Researcher: Which surface of the target does the binder cover?

Modeller: A largely helical face of an SCP2 domain-containing protein from Rossellomorea, plus the neighbouring loops. The structures are computed, as is every binding outcome, and nothing here is measured.

Researcher: The target sequence is: MINHLETLIEQCRSKYHLQLLFPSNPFILDFQCEDQRYTISLSNKECKIVEDPMAHDPQFVIQGNEDMIACLLEGEELLSRMVENNQLDIKGGYRQLLFIESVLWLTRPVVKETVEI

The starting nanobody is: QVQLQESGGGLVQAGGSLRLSCAASGSSFIFLDMDWDRQAPGKQRELVATITIIGITRYADSVKGRFTISRDNAKNTVYLQMNSLKPEDTAVYYCNAASLDDDGGFEDYWGQGTQVTVSS

The two are predicted to dock like this:
């Protein structure tokens, strides 16, 4: 789990054009896996794994088992399709779903053809 | 600030085709999710199609297989290709852009609309 999130954060940091998508105030995203909670913070100033998740209210939550969250973070499938297939659950708005889907797709570690950005 | 201008509406016979265009200006187009919505007289505005910044598309069930949304980032333009038009497609069609605000919510920007009329 943590290694996938470290890779995601490194991609967000290294691809400056992606940080242009991020808000000035941090967007707080949770991954909830069984009894574990992992929180990341995305802003146009910095992207990081949050040390104390309980100090932040998430704007979007992705819930699932470790294998399904790893599948998502490895870029094997789109977030919206995994939700439609009942492989993951989410809490948050539809616009936030589309935003996070775009971020995860653009930061995926699998080699992929150029998207329309 | 985003400004949107629709074009391409008009009168068409049932079974015909139209292509709508929406030109965007102001903000960087490549960072905008884009929608087409429509509103028929006496009805609520409804989502017709969505295209995300990564090119993922979604459609209302009533238009699946007949309408295609696309975007051209070089021209800051989103399109709606409407085929096999039916009288029930008659509506004002609106372009919408959604951008992330500073607090993690979304702001919607709307065009003025373009009339599509499908006659029997």
């Amino acid at each position: 789990m943590i290694n996938h999130l470290e890779t995601l954060i490194e991609q967000c940091r290294s691809k400056y054009h992606l940080q242009l998508l991020f808000p000035s105030n941090p967007f707080i995203l949770d991954f909830q896996c069984e009894d574990q909670r992992y929180t990341i913070s995305l802003s146009n100033k910095e992207c990081k794994i949050v040390e104390d998740p309980m100090a932040h209210d998430p704007q979007f939550v992705i819930q699932g088992n470790e294998d399904m969250i790893a599948c998502l973070l490895e870029g094997e499938e789109l977030l919206s399709r995994m939700v439609e297939n009942n492989q993951l659950d989410i809490k948050g708005g539809y616009r936030q779903l589309l935003f996070i889907e775009s971020v995860l797709w653009l930061t995926r570690p699998v080699v992929k053809e150029t998207v329309e950005i | 600030q985003v400004q949107l201008q629709e074009s391409g509406g008009g009168l068409v016979q049932a079974g015909g085709s139209l292509r709508l265009s929406c030109a965007a200006s102001g903000s960087s187009f490549i960072f905008l999710d884009m929608d087409w919505d429509r509103q028929a007289p006496g009805k609520q505005r409804e989502l017709v199609a969505t295209i995300t910044i990564i090119g993922i598309t979604r459609y209302a069930d009533s238009v699946k297989g007949r309408f295609t949304i696309s975007r051209d980032n070089a021209k800051n333009t989103v399109y709606l290709q409407m085929n096999s038009l039916k009288p029930e497609d008659t509506a004002v069609y609106y372009c919408n852009a959604a951008s992330l605000d500073d607090d993690g919510g979304f702001e919607d920007y709307w065009g003025q609309g373009t009339q599509v009329t499908v006659s029997s």

Numbering runs sequentially along each chain, without an antibody scheme. What is the expected effect of changing the binder's I to L at position 30, L to V at 32, I to V at 53 and G to V at 104?

Modeller: They are expected to enhance binding, and this mutant becomes the current lead. In CDR1, positions 30 and 32 previously make no steady contact. Now L30 takes over target L20 and L21 from binder F31, adding a backbone hydrogen bond, and V32 meets target L98 and F99. Binder D33 gains a salt bridge to target R95. In CDR2, V53 keeps target L21 but loses S102. In CDR3, V104 trades a backbone hydrogen bond to target Q96 for packing against N25, F27 and Q59. Better hydrophobic coverage may explain the gain, but no single mutation can claim it.

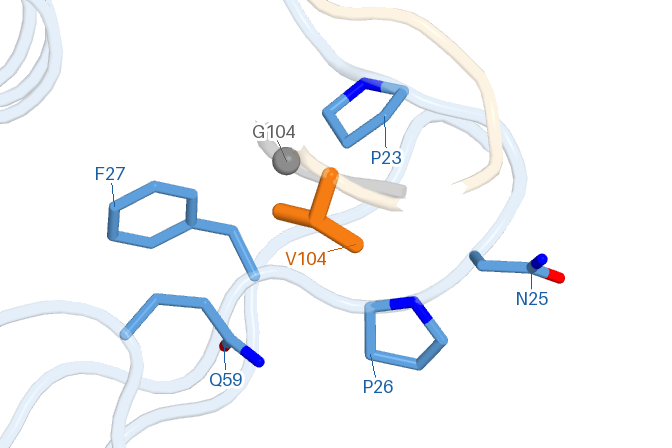
G to V at position 104 beside target N25, F27 and Q59, with old side chains gray, new ones orange and target residues blue. Throughout, dashed lines are the polar contacts of just the one model drawn; the discussion ignores those that don't recur across predictions.

Researcher: Would S to Y at position 28, with V to L at 32, be affinity-maturing?

Modeller: No, predicted affinity erodes sharply. Y28 loses serine's faint contact with target L20, and L32 leaves target L98 and F99. Binder F31 again displaces L30 from target L20 and L21, suggesting that CDR1 slips back toward its starting arrangement.

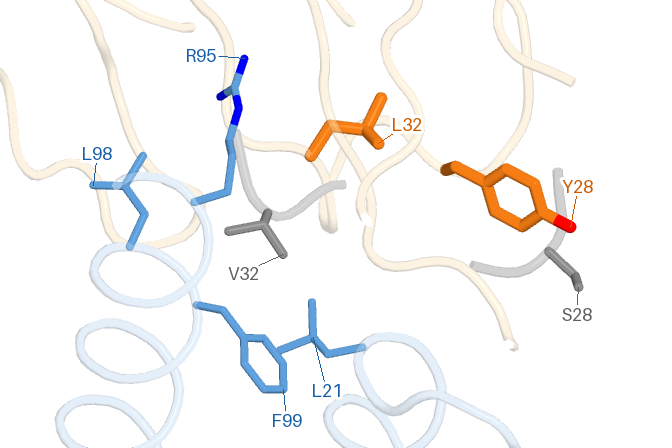
V to L at position 32 and S to Y at 28, with target L21, L98 and F99.

Researcher: Does S to W at position 28, with F to V at 29, tend to improve or spoil binding?

Modeller: It tends to spoil predicted binding badly. Both original CDR1 residues only graze target L20, and the mutant cannot be placed reliably, so contacts offer no explanation.

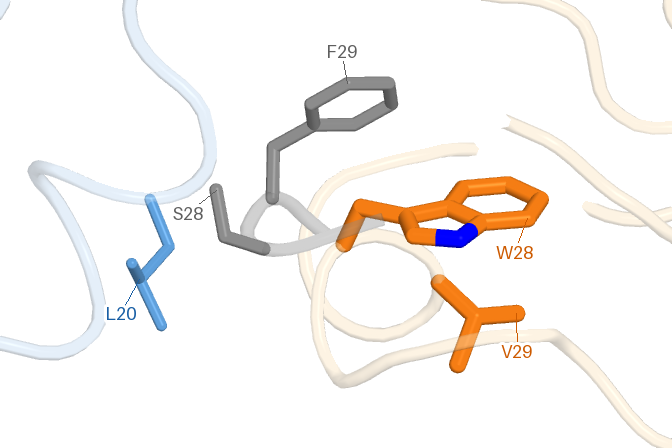
S to W at position 28 and F to V at 29, overlaid on the current lead's pose near target L20.

Researcher: What should I expect from F to R at position 29 alone?

Modeller: Essentially no effect on predicted binding, so the current lead stays. Arginine replaces a glancing contact with target L20 with a hydrogen bond to the backbone of F22, without evident benefit.

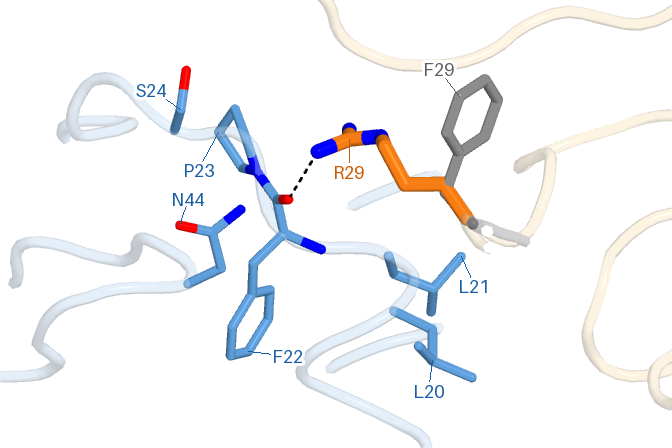
F to R at position 29 near target L20, L21 and F22.

Researcher: Does affinity mature with D to Q at position 35, L to W at 100, D to N at 102 and F to W at 106?

Modeller: No, modelled affinity erodes. Neutral Q35 forfeits CDR1 aspartate's salt bridge to target R95. In CDR3, W100 reaches target Q59 and Q96 but leaves F99, N102 loses the hydrogen bond to target S24, and W106 keeps target R95 but loses Q96. The missing charge pair is one plausible cost among several.

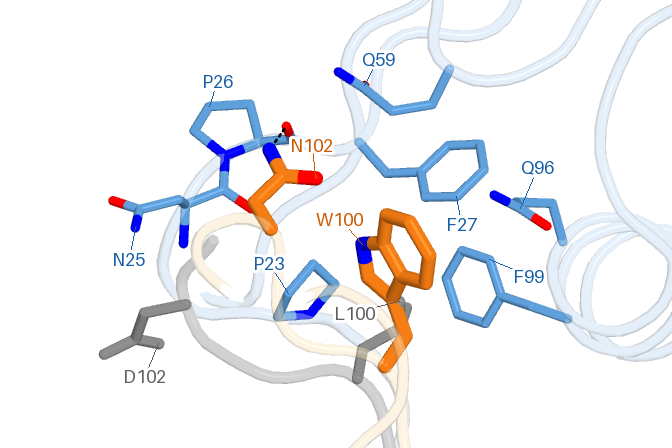
L to W at position 100 and D to N at 102, with target P23, N25, F27 and F99.

Researcher: Does F to Y at position 106 improve or spoil things?

Modeller: It spoils predicted binding severely. Phenylalanine rests against target R95 and Q96. Tyrosine hydrogen-bonds to the R95 backbone but loses Q96. I infer that accommodating the hydroxyl pulls the ring from a better position, though that modest change hardly explains so large a drop.

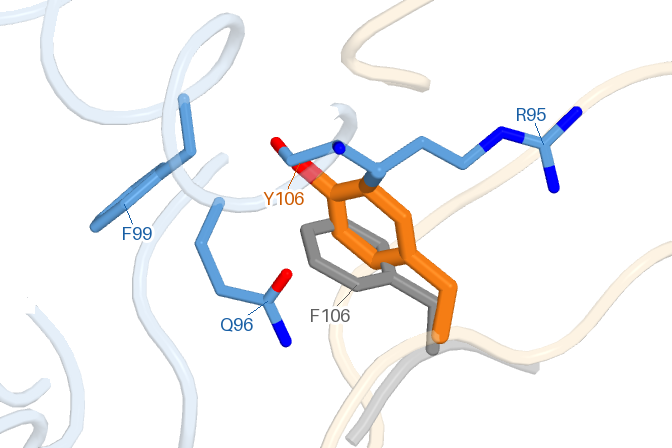
F to Y at position 106 beside target R95, Q96 and F99.

Researcher: What is expected of S to F at position 28, R to F at 58, V to H at 104 and D to A at 108?

Modeller: They are expected to diminish binding greatly. H104 adds hydrogen bonds to the target backbone, but A108 loses CDR3's salt bridge to target R95. In CDR2, F58 exchanges polar links to target E84 and Y94 for packing on S80 and L98. F28 makes no steady contact, and binder L30 again yields to F31. Any of these could contribute.

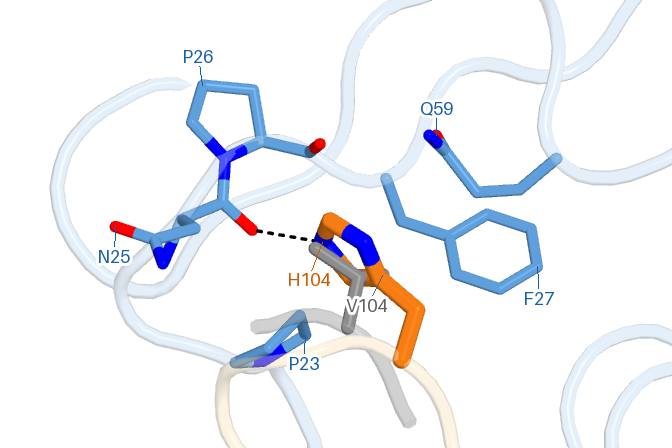
V to H at position 104 among target P23, N25, P26, F27 and Q59.

Researcher: Would D to N at position 101 count as affinity-maturing?

Modeller: No, predicted affinity stays flat. Either CDR3 residue merely brushes target P23. Binder R58 loses its salt bridge to target E84, apparently at little cost.

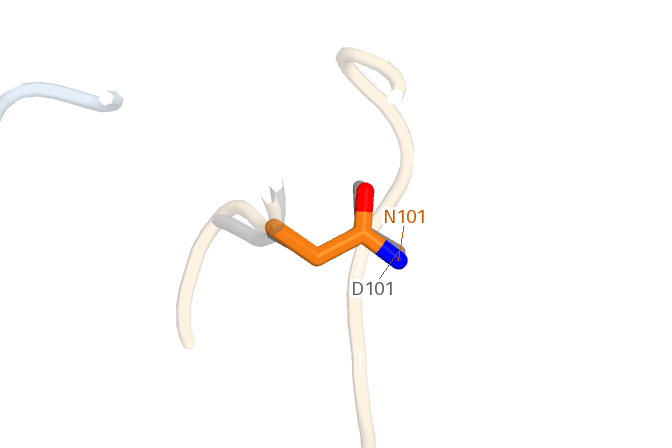
D to N at position 101, with no target residue close enough to draw.

Researcher: Does F to R at position 29, with G to D at 105, tend to improve or spoil binding?

Modeller: It tends to improve it in the prediction, and both mutations enter the current lead. R29 again bonds to the backbone of target F22, while the R58 bridge to target E84 disappears. Since R29 alone is neutral, D105 or the pairing probably matters. Neither residue at CDR3 position 105 holds a steady contact, so the interface doesn't show why.

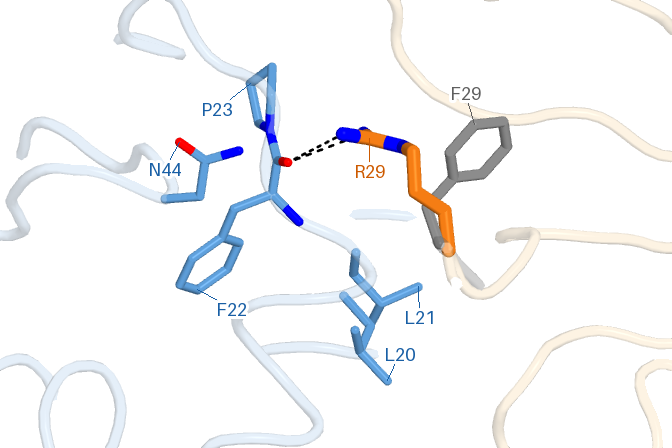
F to R at position 29 beside target L20, L21, F22 and P23.

Researcher: What effect is expected from D to S at position 102, V to L at 104, F to W at 106 and D to Y at 108?

Modeller: Binding is expected to diminish. S102 loses the hydrogen bond to target S24, L104 trades target N25 for P23, and W106 adds target F99. Y108 still hydrogen-bonds to target R95, but lacks the charge for a salt bridge, which may outweigh the added packing.

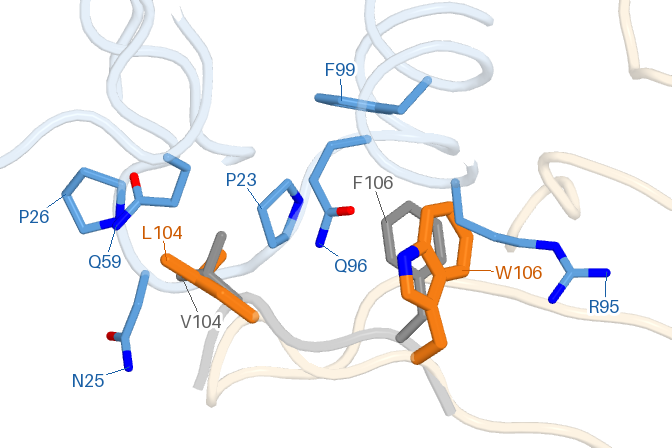
V to L at position 104 and F to W at 106, with target P23, Q59, R95 and F99.

Researcher: Are I to V at position 54 and F to W at 106 affinity-maturing?

Modeller: No, computed affinity erodes. In CDR2, the shorter V54 keeps target S102, W105 and L106 but loses E101. W106 swaps target Q96 for F99, and binder D35 loses its bridge to target R95. Every mutant with W106 so far fares worse, though none tests it alone.

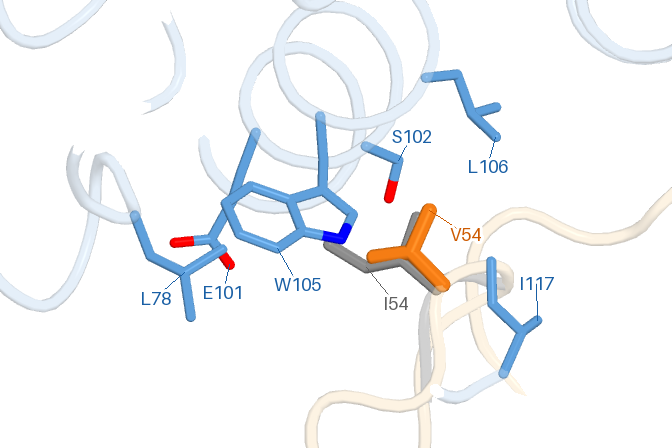
I to V at position 54 against target E101, S102, W105 and L106.

Researcher: Does S to R at position 99 improve or spoil binding?

Modeller: It tends to improve modelled binding, so R99 joins the current lead. Neither side chain steadily touches the target. An effect on CDR3 shape or overall charge is conceivable, but contacts don't explain the gain.

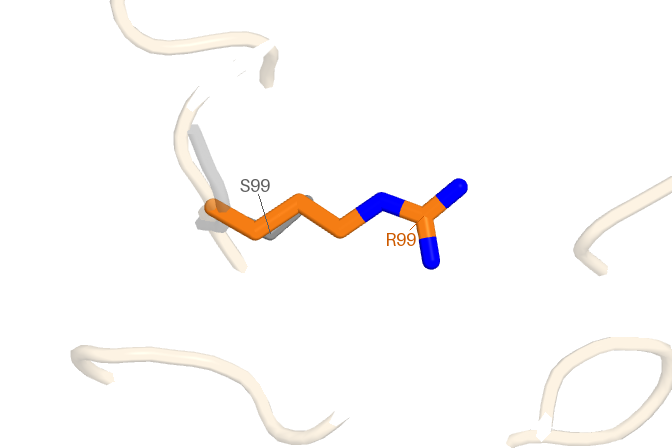
S to R at position 99, with no target residue within drawing range.

Researcher: What is the expected effect of D to S at position 102 alone?

Modeller: It is expected to have no real effect, and D102 stays. Serine loses the hydrogen bond to target S24 but retains the one to N25, which involves backbone. The S24 bond therefore looks dispensable.

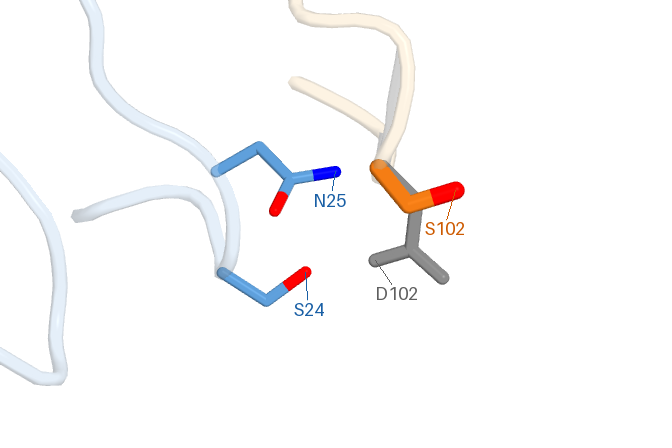
D to S at position 102 beside target S24 and N25.

Researcher: Would V to L at position 32, I to F at 54, R to M at 58 and D to N at 102 mature affinity?

Modeller: No, predicted affinity falls steeply. L32, F54 and N102 keep their predecessors' partners, while M58 loses the hydrogen bond to target Y94. Binder I56 also leaves target L78, and V104 leaves target P26. Larger side chains at 32 and 54 may nudge the binder out of place, but the cause isn't isolated.

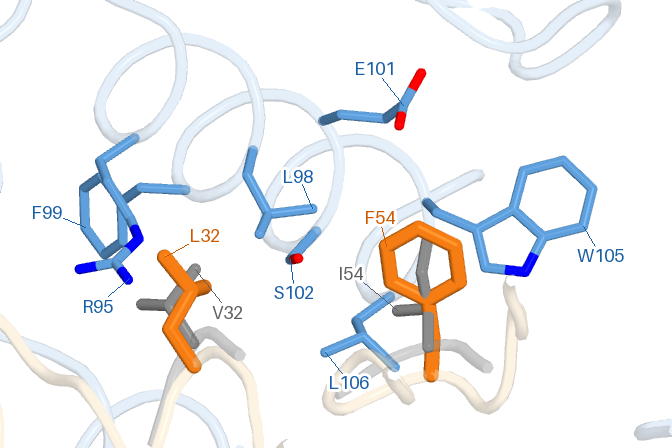
I to F at position 54 and V to L at 32, with target L98, F99, W105 and L106.

Researcher: Does S to E at position 28 tend to help or hurt?

Modeller: It seems to do neither in the prediction, so serine stays. Glutamate skims target Y16 as well as L20. This peripheral position apparently tolerates a flexible polar side chain.

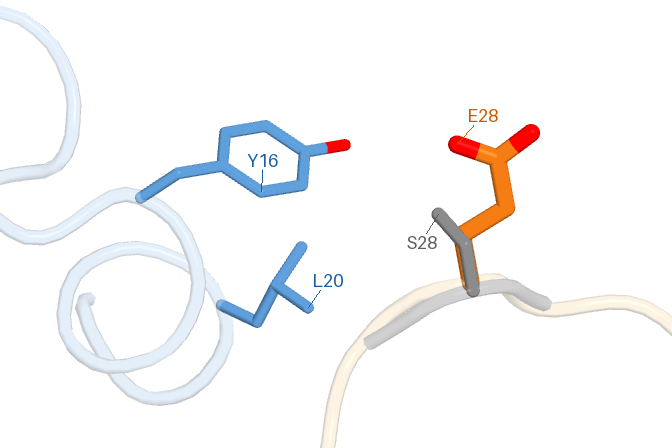
S to E at position 28 near target Y16 and L20.

Researcher: What is expected from L to I at position 30?

Modeller: It is expected to diminish binding. Isoleucine keeps the backbone hydrogen bond to target L20 and the packing against L20 and L21, so the contacts don't explain the loss. Branching nearer the backbone may fit less well, which supports the earlier switch to leucine.

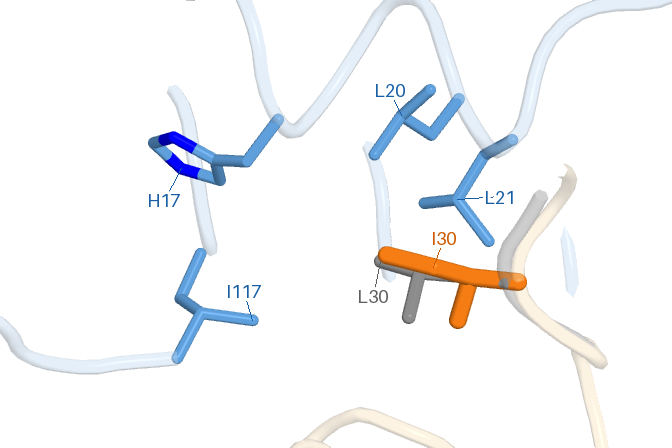
L to I at position 30 beside target H17, L20 and L21.

Researcher: Which design is best overall?

Modeller: The current lead, carrying L30, V32, V53 and V104, then R29 and D105, then R99. Its predicted binding is far better than the start's, with a confidently modelled interface.

Its sequence is: QVQLQESGGGLVQAGGSLRLSCAASGSSRLFVDMDWDRQAPGKQRELVATITVIGITRYADSVKGRFTISRDNAKNTVYLQMNSLKPEDTAVYYCNAARLDDDVDFEDYWGQGTQVTVSS

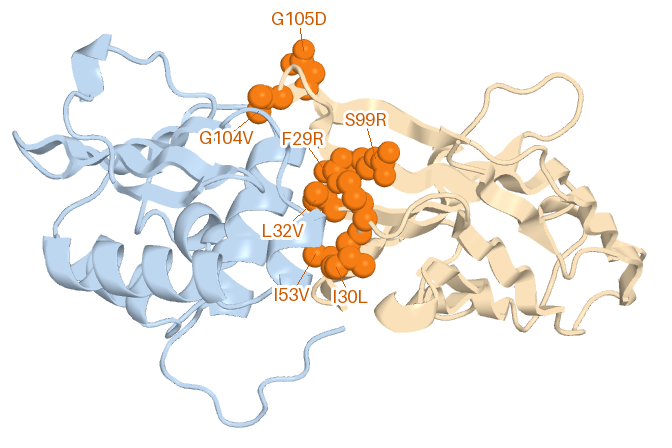
The whole final complex, with the target pale blue, the binder pale orange and side chains differing from the start as orange spheres.

Researcher: What does this target want from a binder?

Modeller: The predictions favor acidic residues at binder positions 33, 35 and 108 around target R95, with plain phenylalanine at 106 against R95 and Q96. Elsewhere they favor moderately sized aliphatic side chains: L30 on target L20 and L21, V32 on L98 and F99, I54 on W105 and L106, and L100 and V104 around F27. Binder R58 supplies a hydrogen bond to target Y94, and R99 and D105 are worth keeping despite lacking steady contacts. Positions 28, 101 and 102 tolerate the polar swaps tried singly.

The predictions argue most directly against tyrosine at 106 and isoleucine at 30. Aromatics at 28, leucine at 32, tryptophan at 106 and removing the charge at 35, 58 or 108 also look unfavorable, though that evidence comes only from combined mutations.